The target was a bacterial polyketide cyclase: MRDFGISVDIAATPQRVWEVLTDPERWPEWTPSVTSVELLDRPLTLGSRARIVQPGLSPATFRVTRFDAGKSFTWVTGIPGILVVHAHHSVEPAQNGARATLRLRFDGLLGGVMGKKLQELNNRYLAMEAAGLKRFAEEGPPGPGVSLEQWNEEARRALEASHGPQPADPESIE

The starting design was a 70-residue minibinder: MKISSEELEDIIFEFAERMMNAESPEEVAEVLRAMLEVFDRFEFEDDEKVEFLKEALKELLEYLEERAEQ

Predicted structure:
């Protein structure tokens, strides 16, 4: 398994969802899958770098390799030839607001083994991110004293109850 | 005896994690050398996959070492 994805419908404007996605230093406010993000280059655009720390994963520096303002961006980390991880984020208009899609692709010599070994973690983190993005875009951050882990779990349960997120087609990641 | 396919995947995962934690091309090269030593030292059930990996890793190591000399 080299490709992973999730899509979620969000009752917010595509512009609002895009603004949340393109403010990555605030991602730790809505997903436990991200401990910290530091933008090394500002603003977030083609060529920008960000250092990302996630639980259970090595810290990584990502570089934006595609940026379509208002619609999508992709950033990439790894060692060319050996292991490359593409992370794609997109937003499109939908009938009741917006549809966001989050995708991961593991390329390179070791990509298949790494994707297989990280399959459960990848799917769990994507679920956290999709549900957290939805709740944050619709309602804003968790209130004072609220556990992020519990807040995100509530978001995931609510999403499942409402005929939830759908696996995304990994077709557009490069 | 022979290292199983599942054990091979665990070995590959551990080395990949070490390479992702490397802070320089020299550290990546050190991890590649260690990985090749493991592949040379032991026998594997999936010997075709291991031989393919060894050839590819040797080419990448050579590339990294040539750049370090410049």
């Amino acid at each position: 398994m080299r490709d992973f994805g999730i899509s979620v419908d969000i009752a917010a404007t595509p512009q609002r969802v895009w603004e949340v996605l393109t403010d990555p230093e605030r991602w730790p406010e809505w997903t436990p899958s991200v401990t910290s993000v530091e933008l090394l280059d500002r603003p977030l655009t083609l060529g920008s770098r960000a250092r990302i720390v996630q639980p259970g994963l090595s810290p990584a520096t990502f570089r934006v390799t595609r940026f379509d303002a208002g619609k999508s961006f992709t950033w990439v980390t790894g060692i060319p030839g050996i292991l490359v991880v593409h992370a794609h984020h997109s937003v499109e208009p939908a009938q009741n607001g917006a549809r966001a899609t989050l995708r991961l692709r593991f390329d390179g010599l070791l990509g298949g083994v790494m994707g297989k070994k990280l399959q459960e973690l990848n799917n769990r983190y994507l679920a956290m991110e999709a549900a957290g993005l939805k709740r944050f875009a619709e309602e804003g951050p968790p209130g004072p004293g609220v556990s992020l882990e519990q807040w995100n779990e509530e978001a995931r349960r609510a999403l499942e109850a409402s005929h939830g997120p759908q696996p995304a087609d990994p077709e557009s990641i490069e | 005896m022979k290292i199983s396919s599942e054990e091979l995947e665990d070995i590959i995962f551990e080395f990949a994690e070490r390479m992702m934690n490397a802070e320089s091309p020299e550290e990546v090269a050190e991890v590649l050398r260690a990985m090749l030593e493991v592949f040379d030292r032991f026998e594997f059930e999936d010997d075709e996959k291991v031989e393919f990996l060894k050839e590819a890793l040797k080419e990448l190591l050579e590339y990294l070492e040539e750049r370090a000399e410049q």

The site on the target was largely hydrophobic. It combined a helical stretch (Leu110, Val113, Met114 and Leu118, edged by Lys116 and Lys117), the preceding Leu109, a loop from Gly78 to Leu83, and another loop around Ser58. The binder's helix 1 lay along the helical stretch and reached both loops, while helices 2 and 3 met target Ile79, Ile82, Leu109 and Leu110.

All structures and binding outcomes here were predicted, not measured. Each trial was compared with its parent, the best design at that point.

## Trial 1: E9D

With E9D, the predicted grip on the target tightened. In helix 1, Glu9 had rested against target Val113 and Lys116 and formed a salt bridge with that lysine. Asp9 gave up the packing against Lys116 but kept the bridge and the Val113 contact. The shorter side chain may have held the charge in place with less flexibility to lose. E9D was carried forward.

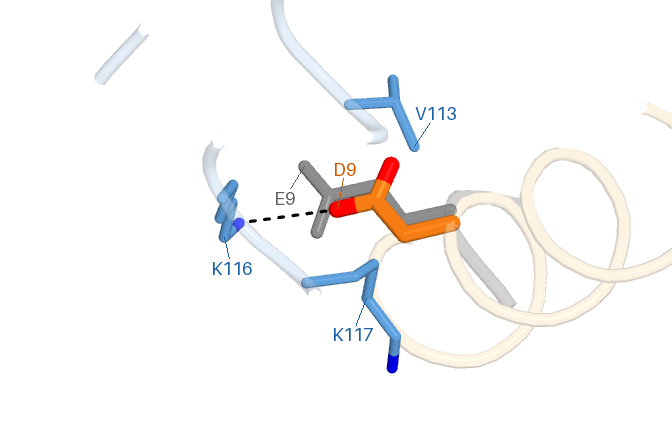
E9D beside target Val113, Lys116 and Lys117, with the old side chain gray, the new one orange and target residues blue. Each close-up shows one of several predicted models, with close polar atoms joined by dashes; only those that persist from model to model count as bonds in the text.

## Trial 2: D9N

The predicted affinity of the D9N variant came out far behind the parent's. Asp9 had paired with target Lys116, whereas with Asn9 the binder could not be placed reliably. Asparagine is nearly the same size but uncharged, and both acids had supported the complex, so the negative charge probably mattered. Asp9 stayed.

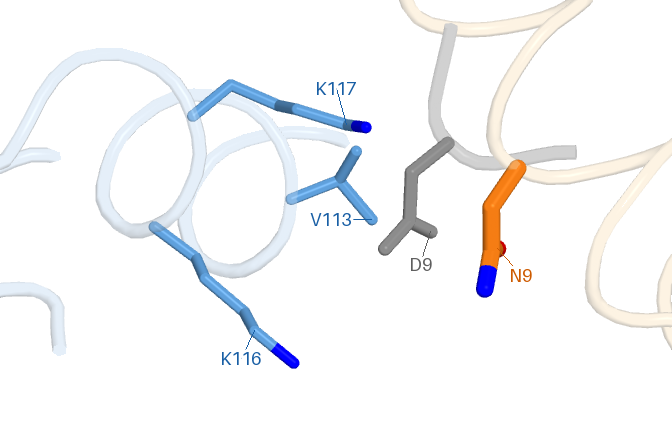
D9N with target Val113, Lys116 and Lys117.

## Trial 3: E6Q

Computed binding went down with E6Q, and the replacement was dropped. Neither Glu6 nor Gln6, in helix 1, touched the target consistently, although binder Met20 lost its contact with target Ile79. Weaker long-range attraction to the target's lysines is a possible cause, but no contact at position 6 explained the result.

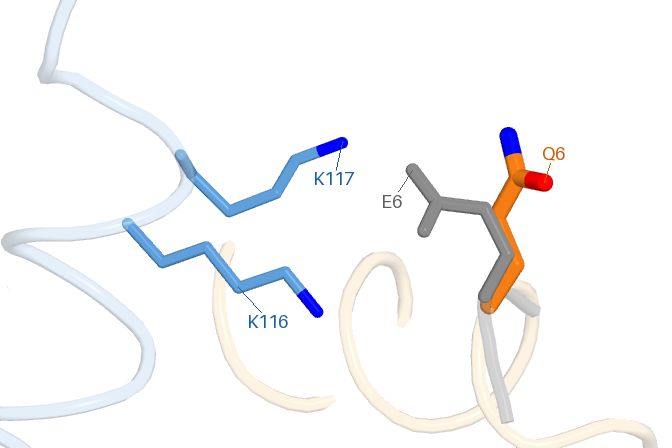
E6Q with target Lys116 and Lys117.

## Trial 4: I12K

With I12K, modelled binding deteriorated sharply against the parent. Ile12 in helix 1 had nestled against target Leu110 and Val113, and the lysine variant gave no trustworthy complex. Burying a charge against these nonpolar side chains was probably too costly. Ile12 was retained.

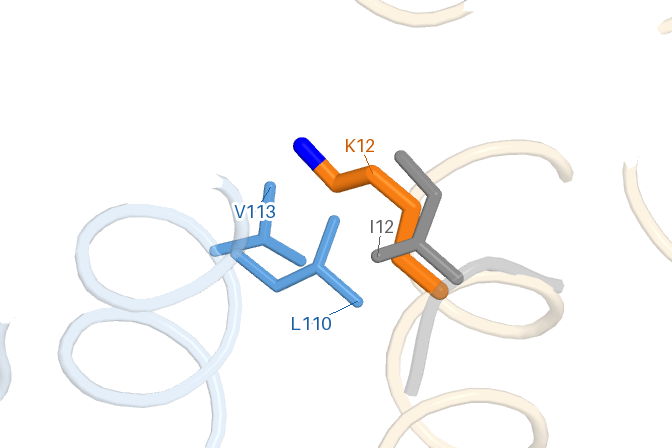
I12K laid onto the parent's pose, beside target Leu110 and Val113.

## Trial 5: A56T

Carrying A56T, the binder was predicted to attach less firmly, so the parent stood. Both Ala56 and Thr56, in helix 3, lay against target Leu109, but binder Met20 lost touch with target Ile79. Threonine's beta-branched side chain suits helices less well than alanine and may have disturbed the fit.

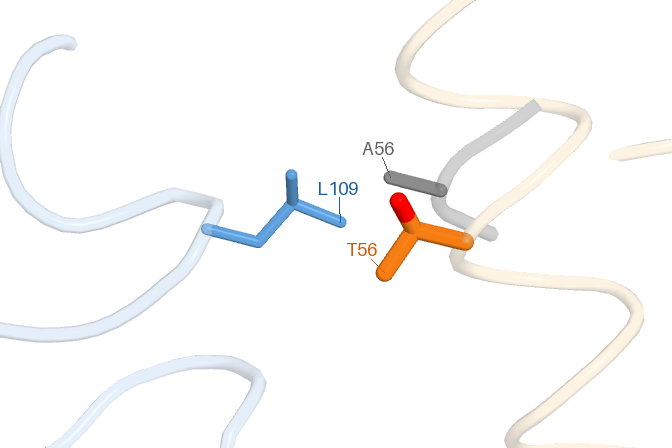
A56T beside target Leu109.

## Trial 6: F13W

Grafting F13W onto the parent greatly loosened its predicted grip. Phe13 in helix 1 had sat against target Met114, Lys117 and Leu118, while the tryptophan variant had no dependable placement. The larger ring system probably did not fit the same space. Phe13 was kept.

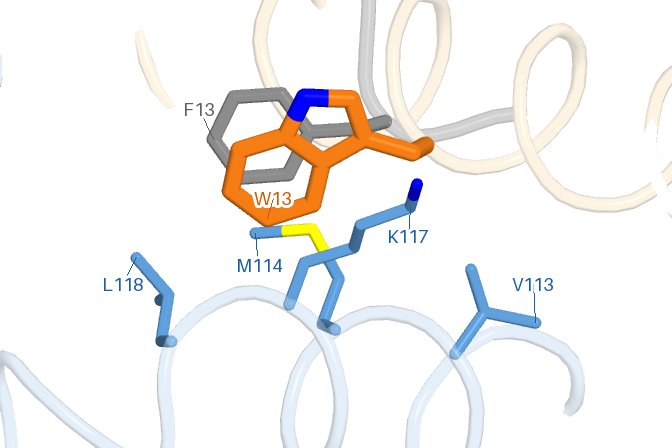
F13W with target Val113, Met114, Lys117 and Leu118.

## Trial 7: E17M

The modelled grip of the E17M variant tightened. Glu17 in helix 1 had hydrogen-bonded to target Ser58 in the starting design but had no lasting contact in the parent. Met17 reached target Leu57 and Met114, suggesting that a flexible, nonpolar chain suited this patch better than an unpaired charge. This variant became the parent.

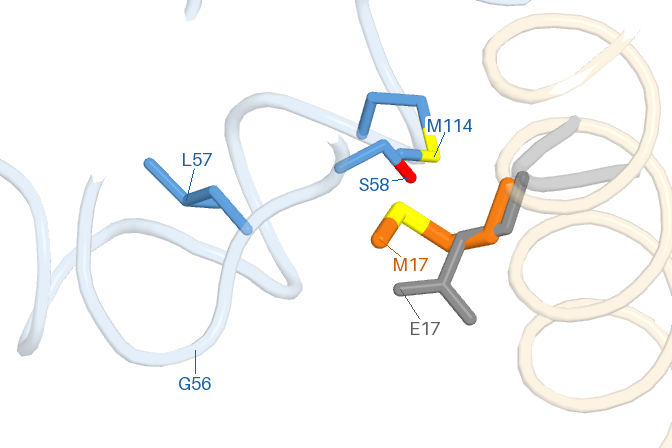
E17M with target Gly56, Leu57, Ser58 and Met114.

## Trial 8: L60F

In computed affinity, L60F came out ahead of the parent. Leu60 in helix 3 had touched target Ile82, and Phe60 kept that contact while adding target Ile79. The broad ring apparently covered more of the hydrophobic loop. The replacement was carried forward.

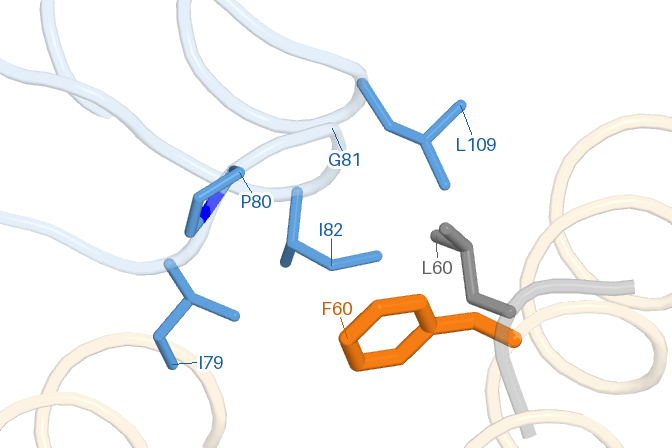
L60F with target Ile79, Pro80, Gly81, Ile82 and Leu109.

## Trial 9: D10M

Predicted binding went down with D10M. Asp10 in helix 1 had formed a salt bridge with target Lys117, whereas Met10 only leaned against that lysine. Nonpolar contact seemed a poor substitute for the charge pair, and Asp10 stayed.

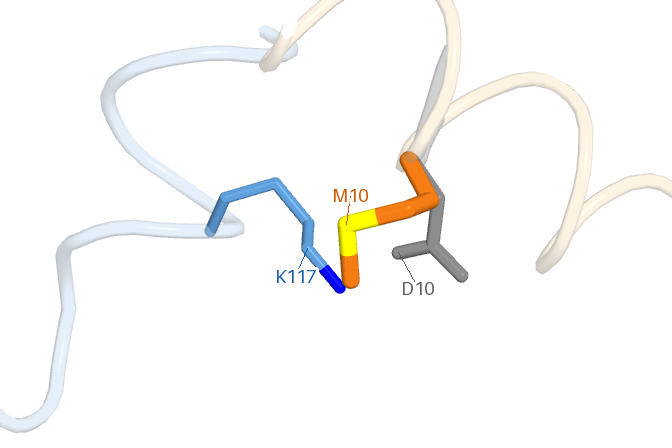
D10M beside target Lys117.

## Trial 10: N21D

With N21D, modelled binding held roughly steady. Asn21 in helix 1 had only grazed target Ser58 and Pro59. Asp21 hydrogen-bonded to Ser58, but the backbone hydrogen bond between binder Met17 and that serine disappeared. Gain and loss may have cancelled, and the parent was kept.

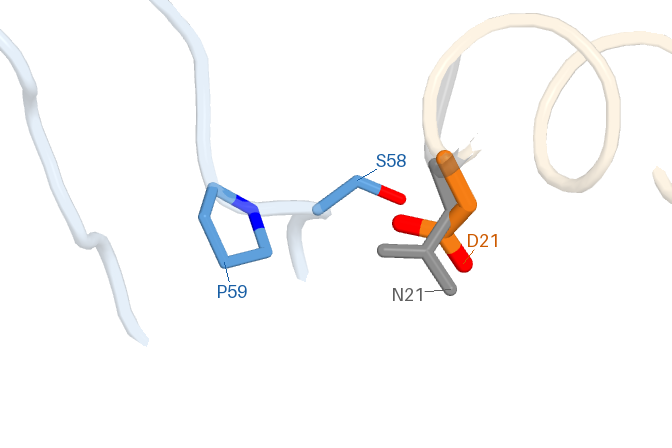
N21D with target Ser58 and Pro59.

## Trial 11: D10I

Carrying D10I, the binder was expected to attach less firmly. The Asp10 salt bridge to target Lys117 gave way to a glancing contact, and binder Met17 lost its backbone hydrogen bond with target Ser58. As with methionine, the missing charge was the likely cause. The replacement was dropped.

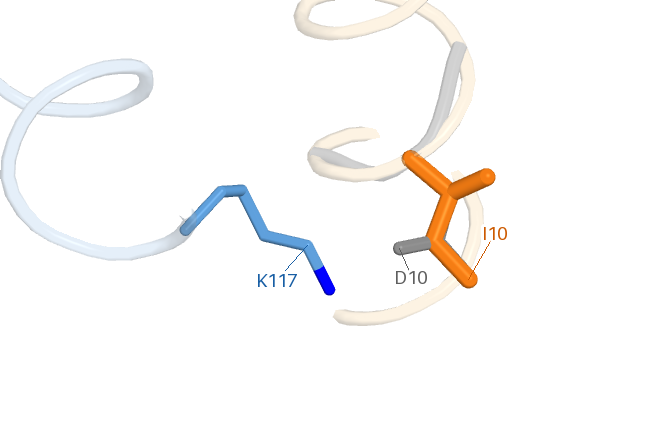
D10I beside target Lys117.

## Trial 12: I12H

Introducing I12H loosened the parent's predicted grip severely. Where Ile12 had fitted against target Leu110 and Val113, histidine left the binder without a reliable position. Together with the lysine result, this suggested that the patch needed a nonpolar partner, and Ile12 remained.

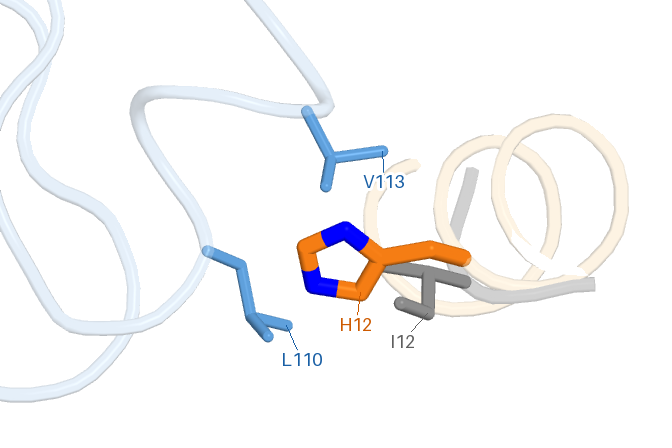
I12H laid onto the parent's pose, beside target Leu110 and Val113.

## Trial 13: L53D

The computed grip of the L53D variant loosened greatly, and it was set aside. Leu53 in helix 3 had rested on target Leu109, but Asp53 made no persistent contact. Binder Met17, Phe52 and Phe60 also lost contact with target Met114, Leu109 and Ile79, respectively.

New interactions did not compensate: binder Asn21 hydrogen-bonded to target Ser58, binder Glu51 paired with target Lys116, and binder Leu57 met target Leu110. A charge in this hydrophobic cluster probably shifted the wider interface.

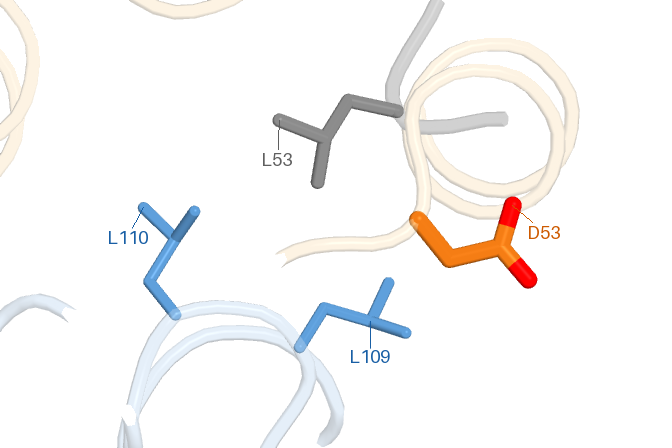
L53D with target Leu109 and Leu110.

## Trial 14: V28L and L64Y

With V28L and L64Y together, predicted affinity came out ahead of the parent's. Leu28 in helix 2 touched target Ile79, as Val28 had. Tyr64 in helix 3 also reached Ile79, whereas Leu64 had made no regular target contact. Binder Met19 traded target Ile82 for Leu110, and binder Phe60 traded target Ile79 for Gly81.

The larger side chains may have enclosed target Ile79 better, but neither replacement was tested alone. Both were carried forward.

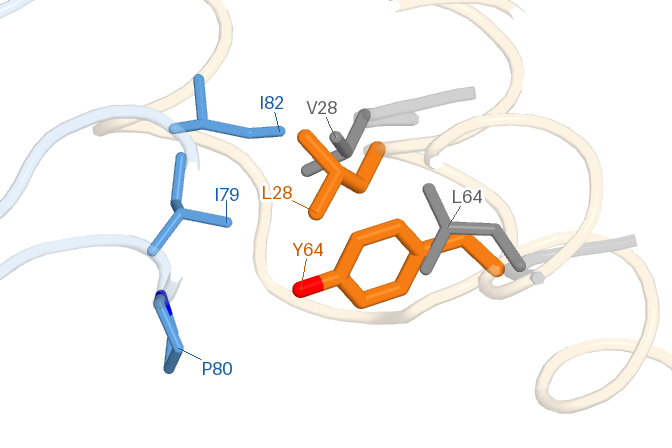
V28L and L64Y with target Ile79, Pro80 and Ile82.

## Trial 15: F42Y and A56K

With F42Y and A56K, computed binding stayed about level, and neither was adopted. Binder position 42, in a loop, had no stable target contact before or after. Lys56 lay against target Leu109 as Ala56 had, perhaps through the nonpolar stem of its side chain. Their separate effects were unknown.

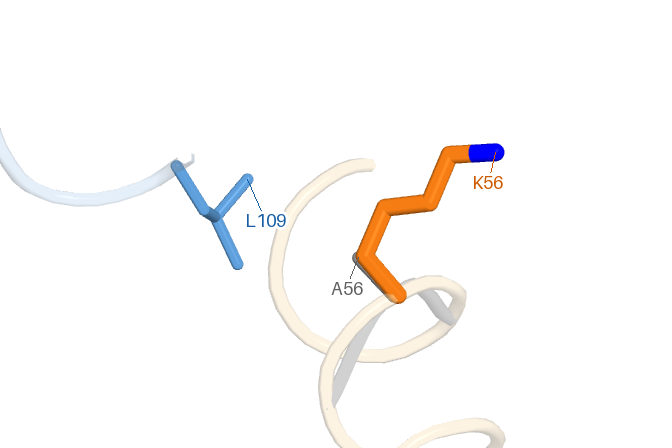
A56K beside target Leu109.

## Trial 16: E69R

With E69R, predicted binding held about steady, and the parent stood. Neither Glu69 nor Arg69, at the end of helix 3, engaged the target consistently, which probably explained why reversing the charge mattered so little.

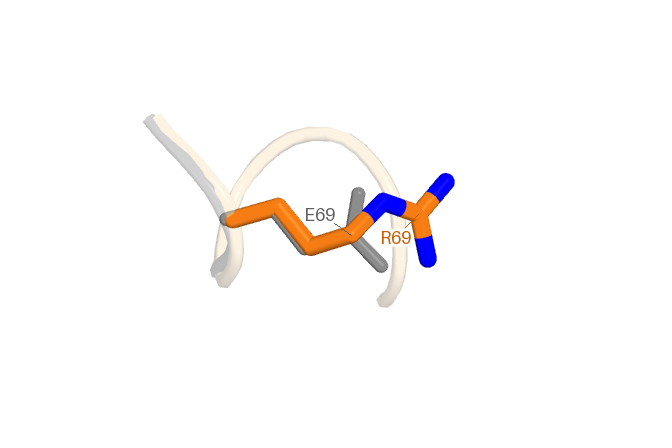
E69R, with no target residue close enough to be drawn.

## Trial 17: N21K

Carrying N21K, the binder was predicted to attach about as firmly as the parent. Asn21 had hydrogen-bonded to target Ser58 in this parent, and Lys21 rested against that serine instead. With aspartate also tolerated, the position seemed to accept polar side chains of either charge. Asn21 was kept.

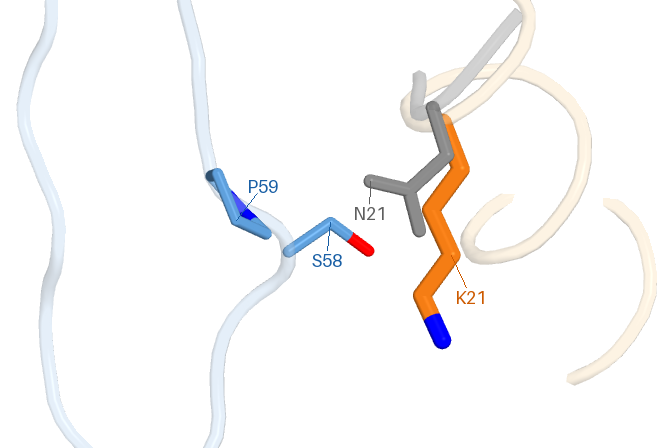
N21K with target Ser58 and Pro59.

## The final design

The best design overall was: MKISSEELDDIIFEFAMRMMNAESPEELAEVLRAMLEVFDRFEFEDDEKVEFLKEALKEFLEYYEERAEQ

It carried E9D, E17M, V28L, L60F and L64Y. Its interface was modelled with confidence, and its predicted binding was far better than the starting design's.

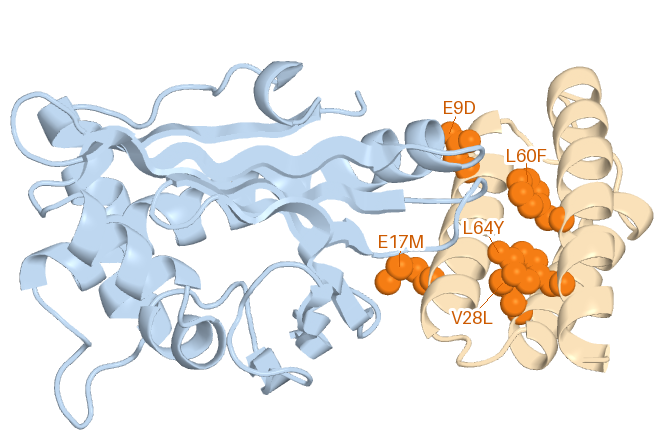
The whole final complex, with the target pale blue, the binder pale orange and side chains that differ from the start as orange spheres.

## What the target wanted

The predictions favored a hydrophobic face on binder helix 1 with acids at its edge. Ile12 suited target Leu110 and Val113, Phe13 suited the space by target Met114 and Leu118, and Met17 extended the face to target Leu57. Binder Ala16, Met19 and Met20 added packing but were never varied. Binder Asp9 and Asp10 paired with target Lys116 and Lys117, with aspartate preferred to glutamate at position 9.

On the other helices, the predictions favored nonpolar cover for target Leu109, supplied by binder Leu53 alongside Phe52, Ala56 and Leu57. They also favored larger hydrophobic or aromatic side chains against the target's Ile79 loop: binder Phe60, and Leu28 with Tyr64 as a pair. Binder positions 21 and 69 tolerated changes of charge.

The changes they disfavored in the binder were removing the acid at position 6, 9 or 10, placing polar or charged side chains at 12, enlarging Phe13 to tryptophan, and introducing aspartate at 53 or threonine at 56.